The target was the bacterial putative mRNA interferase YoeB: MEIVFLPKANDDLDFWKKSGNSIVQKKIHSLLLAISDSPFEGIGKPEPLKYNLTGKWSRRINSEHRIIYAVSEIEQIIKIYSLRGHYN

The starting antibody Fv, with its heavy chain (HC) and light chain (LC) each numbered sequentially, was: VH: EVQLVESGGGLVKPGGSLRLSCAASGFTLSKYDMHWVRQTPEKRLEWVATISKFFDLPYFPDSVKGRFTISRDNAKNSLYLQMNSLRAEDTAVYYCARQAYVRVGGSYQYLEVWGQGTTVTVSS VL: DIVMTQTPLSLSVTPGQPASISCKSSQRLKRAYGNYYLNWYLQKPGQSPQLLIYYASSRASGVPDRFSGSGSGTDFTLKISRVEAEDVGVYYCMQSQNLPWTFGGGTKVEIK

Predicted structure:
Amino acid sequence: MEIVFLPKANDDLDFWKKSGNSIVQKKIHSLLLAISDSPFEGIGKPEPLKYNLTGKWSRRINSEHRIIYAVSEIEQIIKIYSLRGHYN
Amino acid sequence: EVQLVESGGGLVKPGGSLRLSCAASGFTLSKYDMHWVRQTPEKRLEWVATISKFFDLPYFPDSVKGRFTISRDNAKNSLYLQMNSLRAEDTAVYYCARQAYVRVGGSYQYLEVWGQGTTVTVSS
Amino acid sequence: DIVMTQTPLSLSVTPGQPASISCKSSQRLKRAYGNYYLNWYLQKPGQSPQLLIYYASSRASGVPDRFSGSGSGTDFTLKISRVEAEDVGVYYCMQSQNLPWTFGGGTKVEIK
């Protein structure tokens, strides 16, 4: 399934690119491949989100950061909202 | 028109180095995962390098890991393969290739556009 | 590494007759959203490889409908319903499920 990066997600990708943190970069790449292949299962503890984020999912990059995404079955795309930050 | 044109092949001695170039036209190279695939004299096809659009992360098979590097220059819309410590088994035609991207639906993991190839001969 | 085994190594076909090429993987190729990461390429004489079939059964743009792909799991087949002179060349299957991406050894198709 195709992945589309929304504006915040593009900013986060640029942040991680400039960071030079190859461990996180490789983790993000593997998670994006896993999301594209099977958006509701696989690595990174995929979890559905609640309340104001209902309809969105998360995957763990590490203890501090998550990938936040949603699946559009009609459009057959996965929208990536964020690749930086943690919901408390 | 989408095109990939490789250059930089030639004859080199074992242990030598060579830099291959791939000029892309008709598309923005940095928006795609790009690859190098080689064809041996026995006509076997072998994947040898990937540069991902995500962070320009490089990937290599064990046969070339540590000897080859892959890069791109967005201003020149060009892809490069730096080959070091060359061996006789690296003799091949080297193709650059663009991974497919579908404007609607999924991103597909197959090579849709290939260049014409450039020949590398490693011989004493 | 996933080993891809093609059979036969070569085919000699009378024009207008069918041809069938088998590709077997050493590991089950996963299905993602109904897709198998198995692709077919044709290299015509003097040319670079060109995509014929992606995801086991989808024809690339401009590929005639006499080409069809099928299969699942570890067993995949490319069929040419009526071989024409322009179909001469070497056919390769490729798995793109796992790095390293690996190709079959090729099947040479010629006209009798």

Nothing was measured in a lab, so every structure and every outcome here was a computed prediction.

The first candidate was HC Y59->L, in CDR-H2, where the tyrosine lay against H29 on a target helix and hydrogen-bonded to it. Predicted binding weakened sharply relative to the start, and the complex could no longer be placed with confidence. Leucine offered neither a ring nor a hydroxyl, so it probably gave up both ways of holding that histidine.

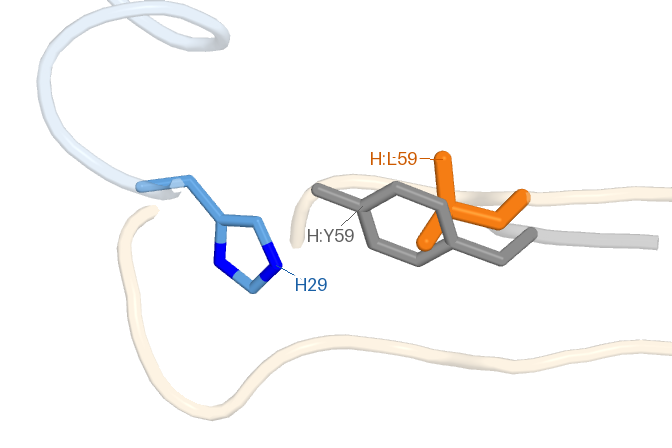
HC Y59->L beside target H29, with the old side chain in gray, the new one in orange and the target in blue. Dashes in these pictures mark polar contacts in a single prediction; the text counts only contacts that most of the models share.

Next came HC S52->M, in the same loop, at a serine that also hydrogen-bonded to target H29. Computed binding strength seemed lower than for the start. No reliable binding geometry emerged, but a long methionine may have been too much for a spot that suited a short side chain.

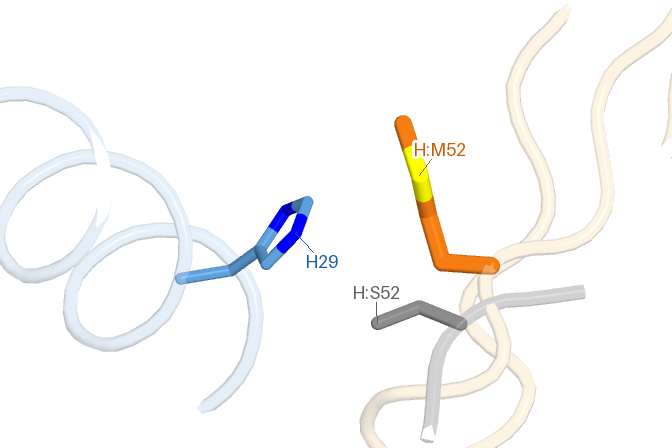
HC S52->M beside target H29.

HC F54->S changed a CDR-H2 phenylalanine that rested on target F5, H29 and L32. The model said this greatly weakened the interface, and it left the antibody's position uncertain. A small, polar serine presumably could not cover that largely hydrophobic patch.

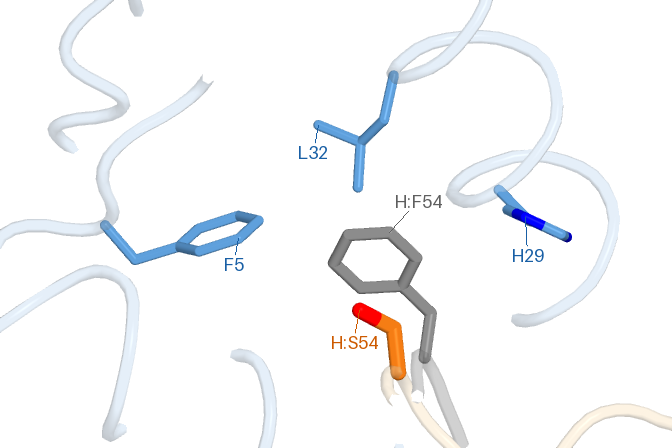
HC F54->S, overlaid on the earlier design's pose, with target F5, H29 and L32.

Over in CDR-H3, HC V102->L lengthened a valine that had no consistent contact with the target. The prediction was for weaker binding than the start. There was no trustworthy pose to inspect, and no lost contact of the valine to explain the drop.

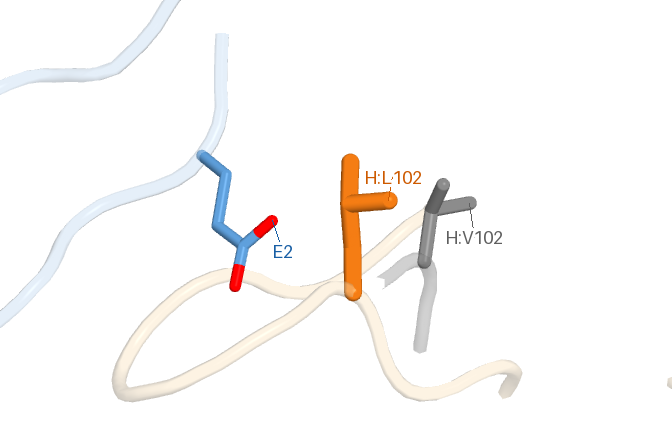
HC V102->L, overlaid on the earlier design's pose, near target E2.

Then came a pair, HC L57->W + HC G105->L. The leucine, in CDR-H2, lay along target Q25, K26 and H29, while the glycine, in CDR-H3, just grazed target M1 and E2. Modelled binding looked weaker than for the start, and the docking became uncertain. Both substitutions added bulk, so crowding was plausible, but neither could be blamed separately.

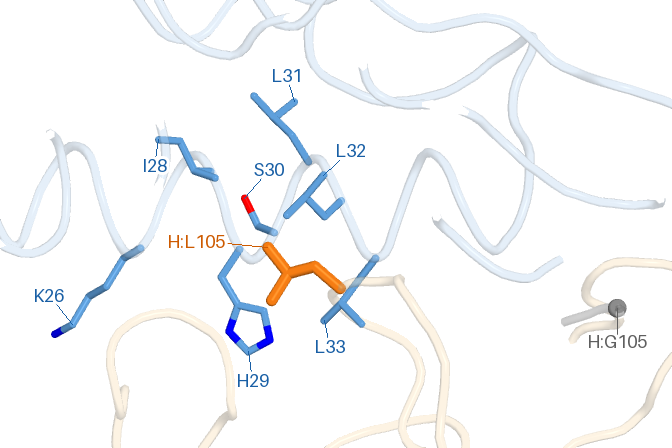
HC G105->L, overlaid on the earlier design's pose, with target K26 and I28 through L33.

On the light chain, LC Y37->H replaced a CDR-L1 tyrosine that hydrogen-bonded to target D37. According to the model, this strengthened the interface greatly, and it was carried forward as the best design so far. The histidine itself only brushed target D37, but contacts shifted across the interface. HC F54 left target F5 for L13 and I28, HC F55 let go of target I28, and the backbone of HC P58 gained a hydrogen bond to target K26. The shorter side chain may have let the antibody settle differently, seating CDR-H2 better against the helices.

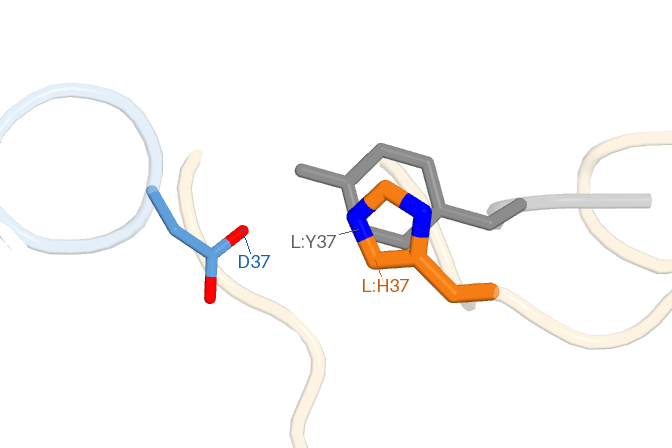
LC Y37->H beside target D37.

In the same loop, LC A32->H enlarged an alanine that sat against target D37. Predicted binding weakened relative to the best design so far, so the alanine stayed. Yet the histidine hydrogen-bonded to the backbone of target S36 and D37, and pressed on D37 and S38. Those added contacts did not account for the loss.

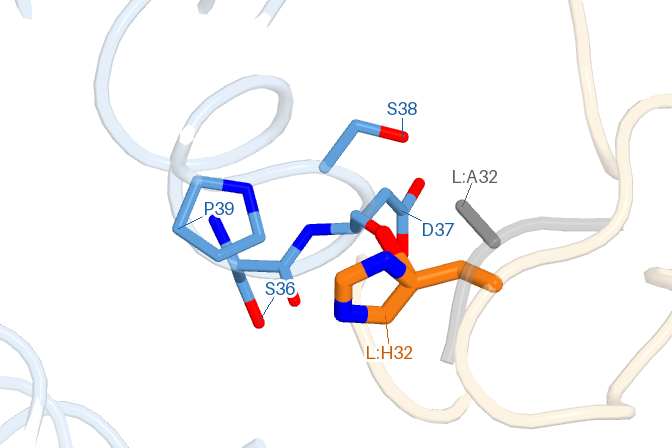
LC A32->H with target S36, D37, S38 and P39.

Back in CDR-H2, HC F55->Y added a hydroxyl to a ring nestled among target L13, W16, K17 and Q25. Expected binding strength came out far lower than for the best design so far. No dependable arrangement of the complex remained. One likely reading was that this pocket had neither room nor a hydrogen-bonding partner for the hydroxyl.

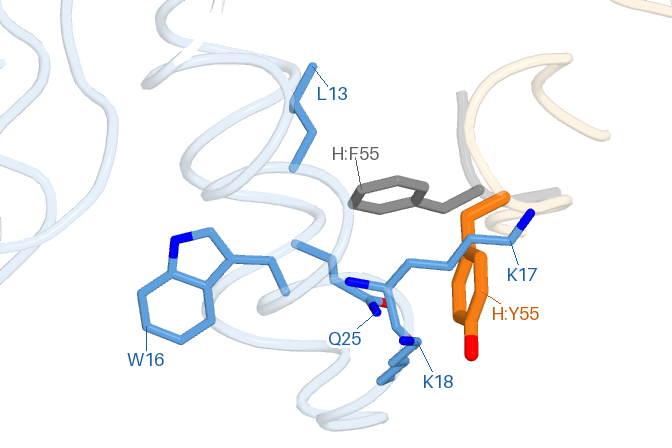
HC F55->Y, overlaid on the earlier design's pose, with target L13, W16, K17, K18 and Q25.

Next door, HC F54->T replaced the phenylalanine that by then touched target L13, I28, H29 and L32. The model reported a much weaker interface and could not settle on a pose. Like serine, threonine was probably too short and too polar for this surface.

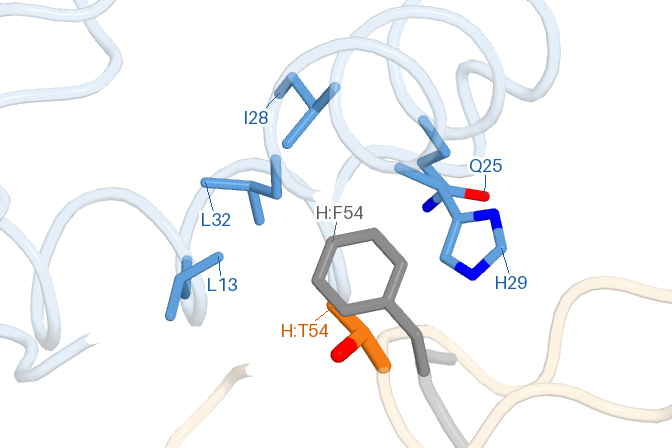
HC F54->T with target L13, Q25, I28, H29 and L32.

HC S107->P altered a CDR-H3 serine in light contact with target L33, S36 and D37. Binding was predicted to fall below that of the best design so far. The proline kept only a glancing contact with target L33, and its rigid ring may have restricted the shape of the loop.

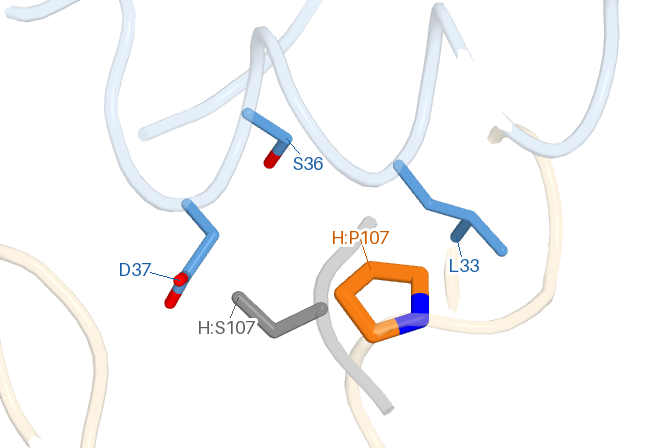
HC S107->P with target L33, S36 and D37.

Two residues along, HC Q109->R replaced a glutamine with no lasting hold on the target. Computed binding strength seemed higher than for the best design so far, and the substitution was kept alongside LC Y37->H. The arginine formed a salt bridge with target D37. Its longer reach and positive charge probably let an idle position engage that acidic side chain.

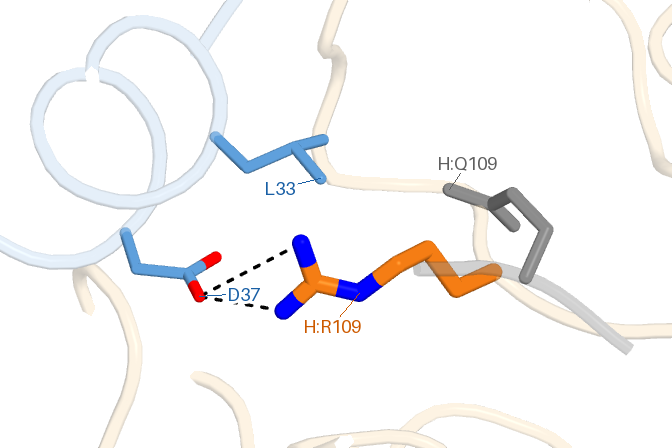
HC Q109->R with target L33 and D37.

Still in CDR-H3, HC V104->F enlarged a valine that leaned on F5 in a target strand. The model said the interface stayed about as strong, and the valine was retained. The phenylalanine touched target I3, F5 and L32, and its backbone hydrogen-bonded to that of I3. There was apparently room for a larger hydrophobic group here, but no clear reward for it.

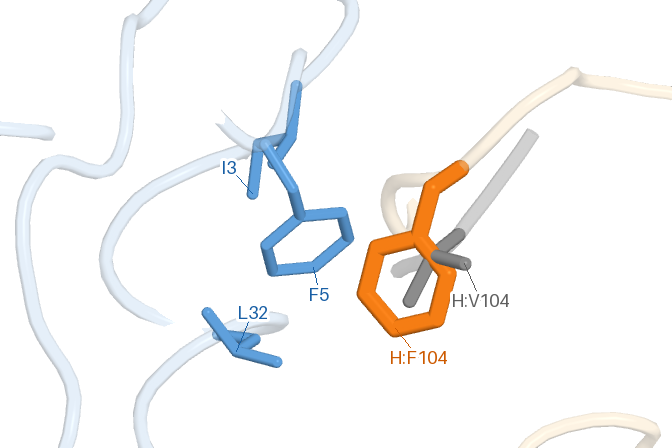
HC V104->F with target I3, F5 and L32.

HC F54->Y put a hydroxyl on the CDR-H2 ring that covered target L13, I28, H29 and L32. Predicted binding dropped steeply relative to the best design so far. The tyrosine kept target H29 and L32 but traded L13 and I28 for F5. HC P58 and HC Y59 lost their contacts with target K26, and HC V104 lost target F5. Meanwhile, HC S52 regained its hydrogen bond to target H29, and HC F55 regained target I28. The polar tip probably fitted poorly in the hydrophobic patch, pushing the loop back toward its starting arrangement.

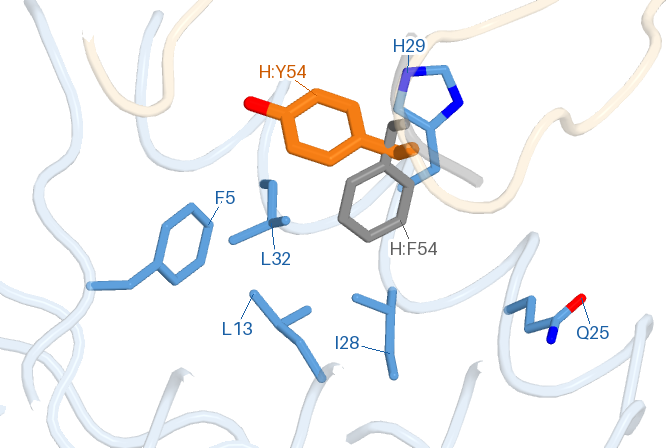
HC F54->Y with target F5, L13, Q25, I28, H29 and L32.

HC S52->H changed the CDR-H2 serine that, in the best design so far, only skimmed target H29. Modelled binding strength appeared far lower. The new histidine did hydrogen-bond to target H29 and lie against it, but HC F54 lost target L13 and I28, and HC P58 lost its backbone bond to target K26. As with methionine, size was the likely trouble: a larger residue seemed to prop its neighbors away from the target.

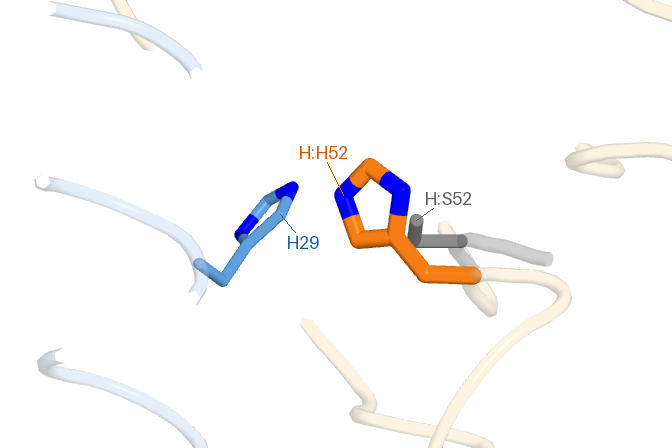
HC S52->H beside target H29.

In CDR-L1, LC Y33->F removed a hydroxyl. The tyrosine rested on target M1 and P39, hydrogen-bonded to target E73, and shared a backbone-to-backbone hydrogen bond with target D37. In the model, the interface held at about the same strength, and the tyrosine stayed. The phenylalanine made neither hydrogen bond but contacted target M1, S36, D37 and P39, suggesting that the ring did most of the work.

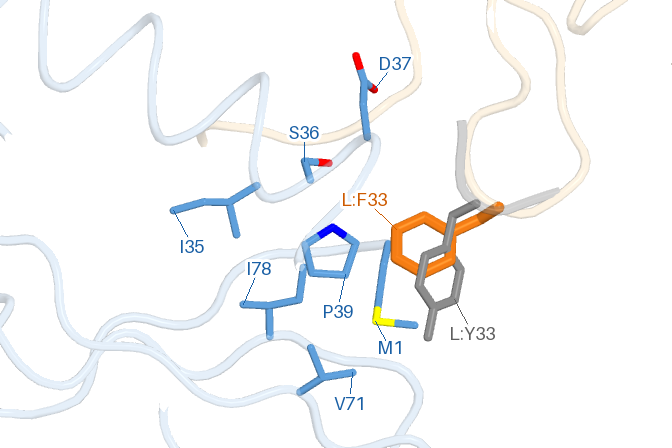
LC Y33->F with nearby target residues, including M1, S36, D37 and P39.

Another candidate combined HC F54->L + HC V102->S. The CDR-H2 phenylalanine lay on target L13, I28, H29 and L32, and the CDR-H3 valine just reached target E2. Predicted binding improved relative to the best design so far, and both substitutions were carried forward. The leucine kept only target H29, and the serine remained at the fringe of target E2. Elsewhere, HC F55 picked up target I28 and HC Y108 picked up target E2. Leucine may have kept the site nonpolar while making room for HC F55, or serine may have eased the fit of CDR-H3. Neither was tried alone, so the gain belonged to the pair.

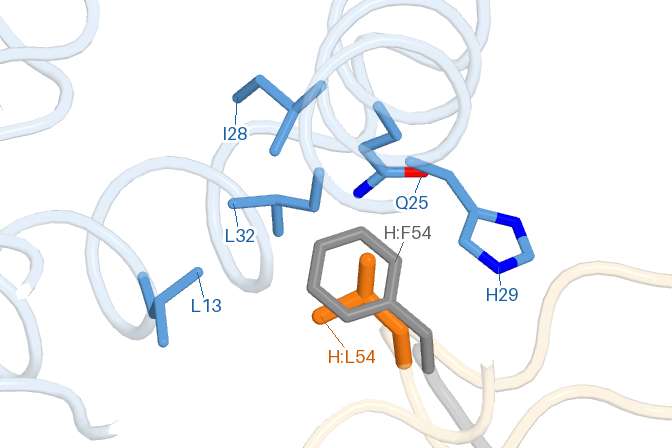
HC F54->L with target L13, Q25, I28, H29 and L32.

LC R31->P replaced a CDR-L1 arginine that made no regular contact with the target. Expected binding strength seemed about level with the best design so far, and the arginine was retained. The proline did not engage the target either, which probably explained the tolerance.

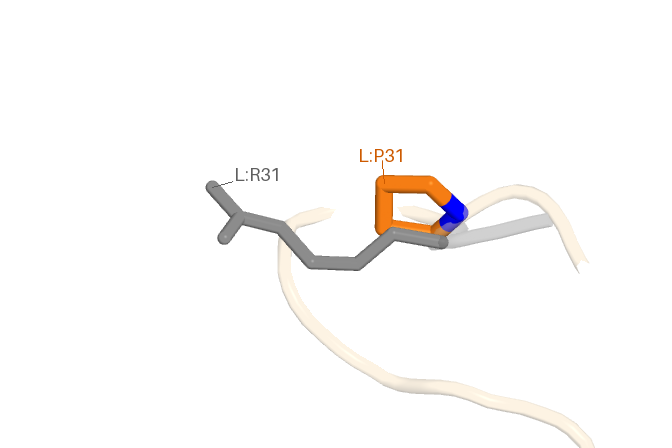
LC R31->P, with no target residue close enough to be drawn.

The best design overall carried HC F54->L + HC V102->S + HC Q109->R + LC Y37->H. It was predicted to bind far better than the start, with a confidently modelled interface.

Its sequence was: VH: EVQLVESGGGLVKPGGSLRLSCAASGFTLSKYDMHWVRQTPEKRLEWVATISKLFDLPYFPDSVKGRFTISRDNAKNSLYLQMNSLRAEDTAVYYCARQAYSRVGGSYRYLEVWGQGTTVTVSS VL: DIVMTQTPLSLSVTPGQPASISCKSSQRLKRAYGNYHLNWYLQKPGQSPQLLIYYASSRASGVPDRFSGSGSGTDFTLKISRVEAEDVGVYYCMQSQNLPWTFGGGTKVEIK

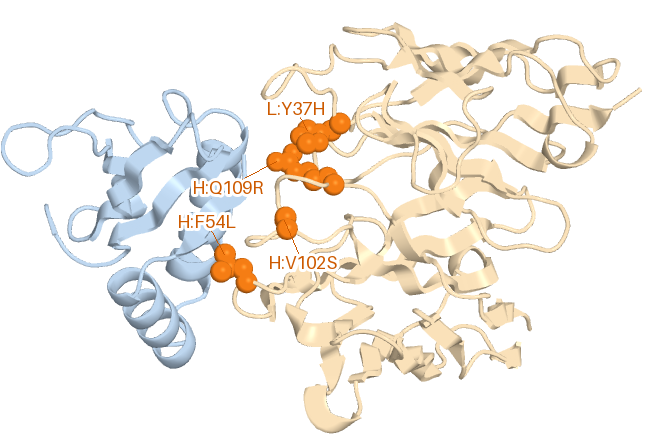
The whole final complex, with the target in pale blue, the binder in pale orange and the side chains that differ from the start as orange spheres.

So what did YoeB want from a binder? Against its helices, the predictions favored a largely hydrophobic CDR-H2. HC F55 sat among target L13, W16, K17, Q25 and I28, while HC L54, L57 and Y59 gathered around target H29, with the tyrosine supplying a hydrogen bond. HC position 54 did best with a sizable nonpolar side chain, either phenylalanine or, alongside HC S102, leucine. HC position 52 did best as a small serine.

Around target D37, the predictions favored a positive arginine at HC 109, histidine over tyrosine at LC 37, and a small alanine at LC 32, with an aromatic ring at LC 33 covering target M1 and P39. CDR-H3 held the target's first few residues through HC R103, V104, S107 and Y108, and either valine or phenylalanine served at HC 104.

The predictions argued against hydroxyl-bearing side chains at HC 54, tyrosine at HC 55, bulk at HC 52, leucine at HC 59 or 102, and proline at HC 107. They also favored judging a substitution by the whole interface, because a residue could gain contacts of its own while its neighbors lost theirs.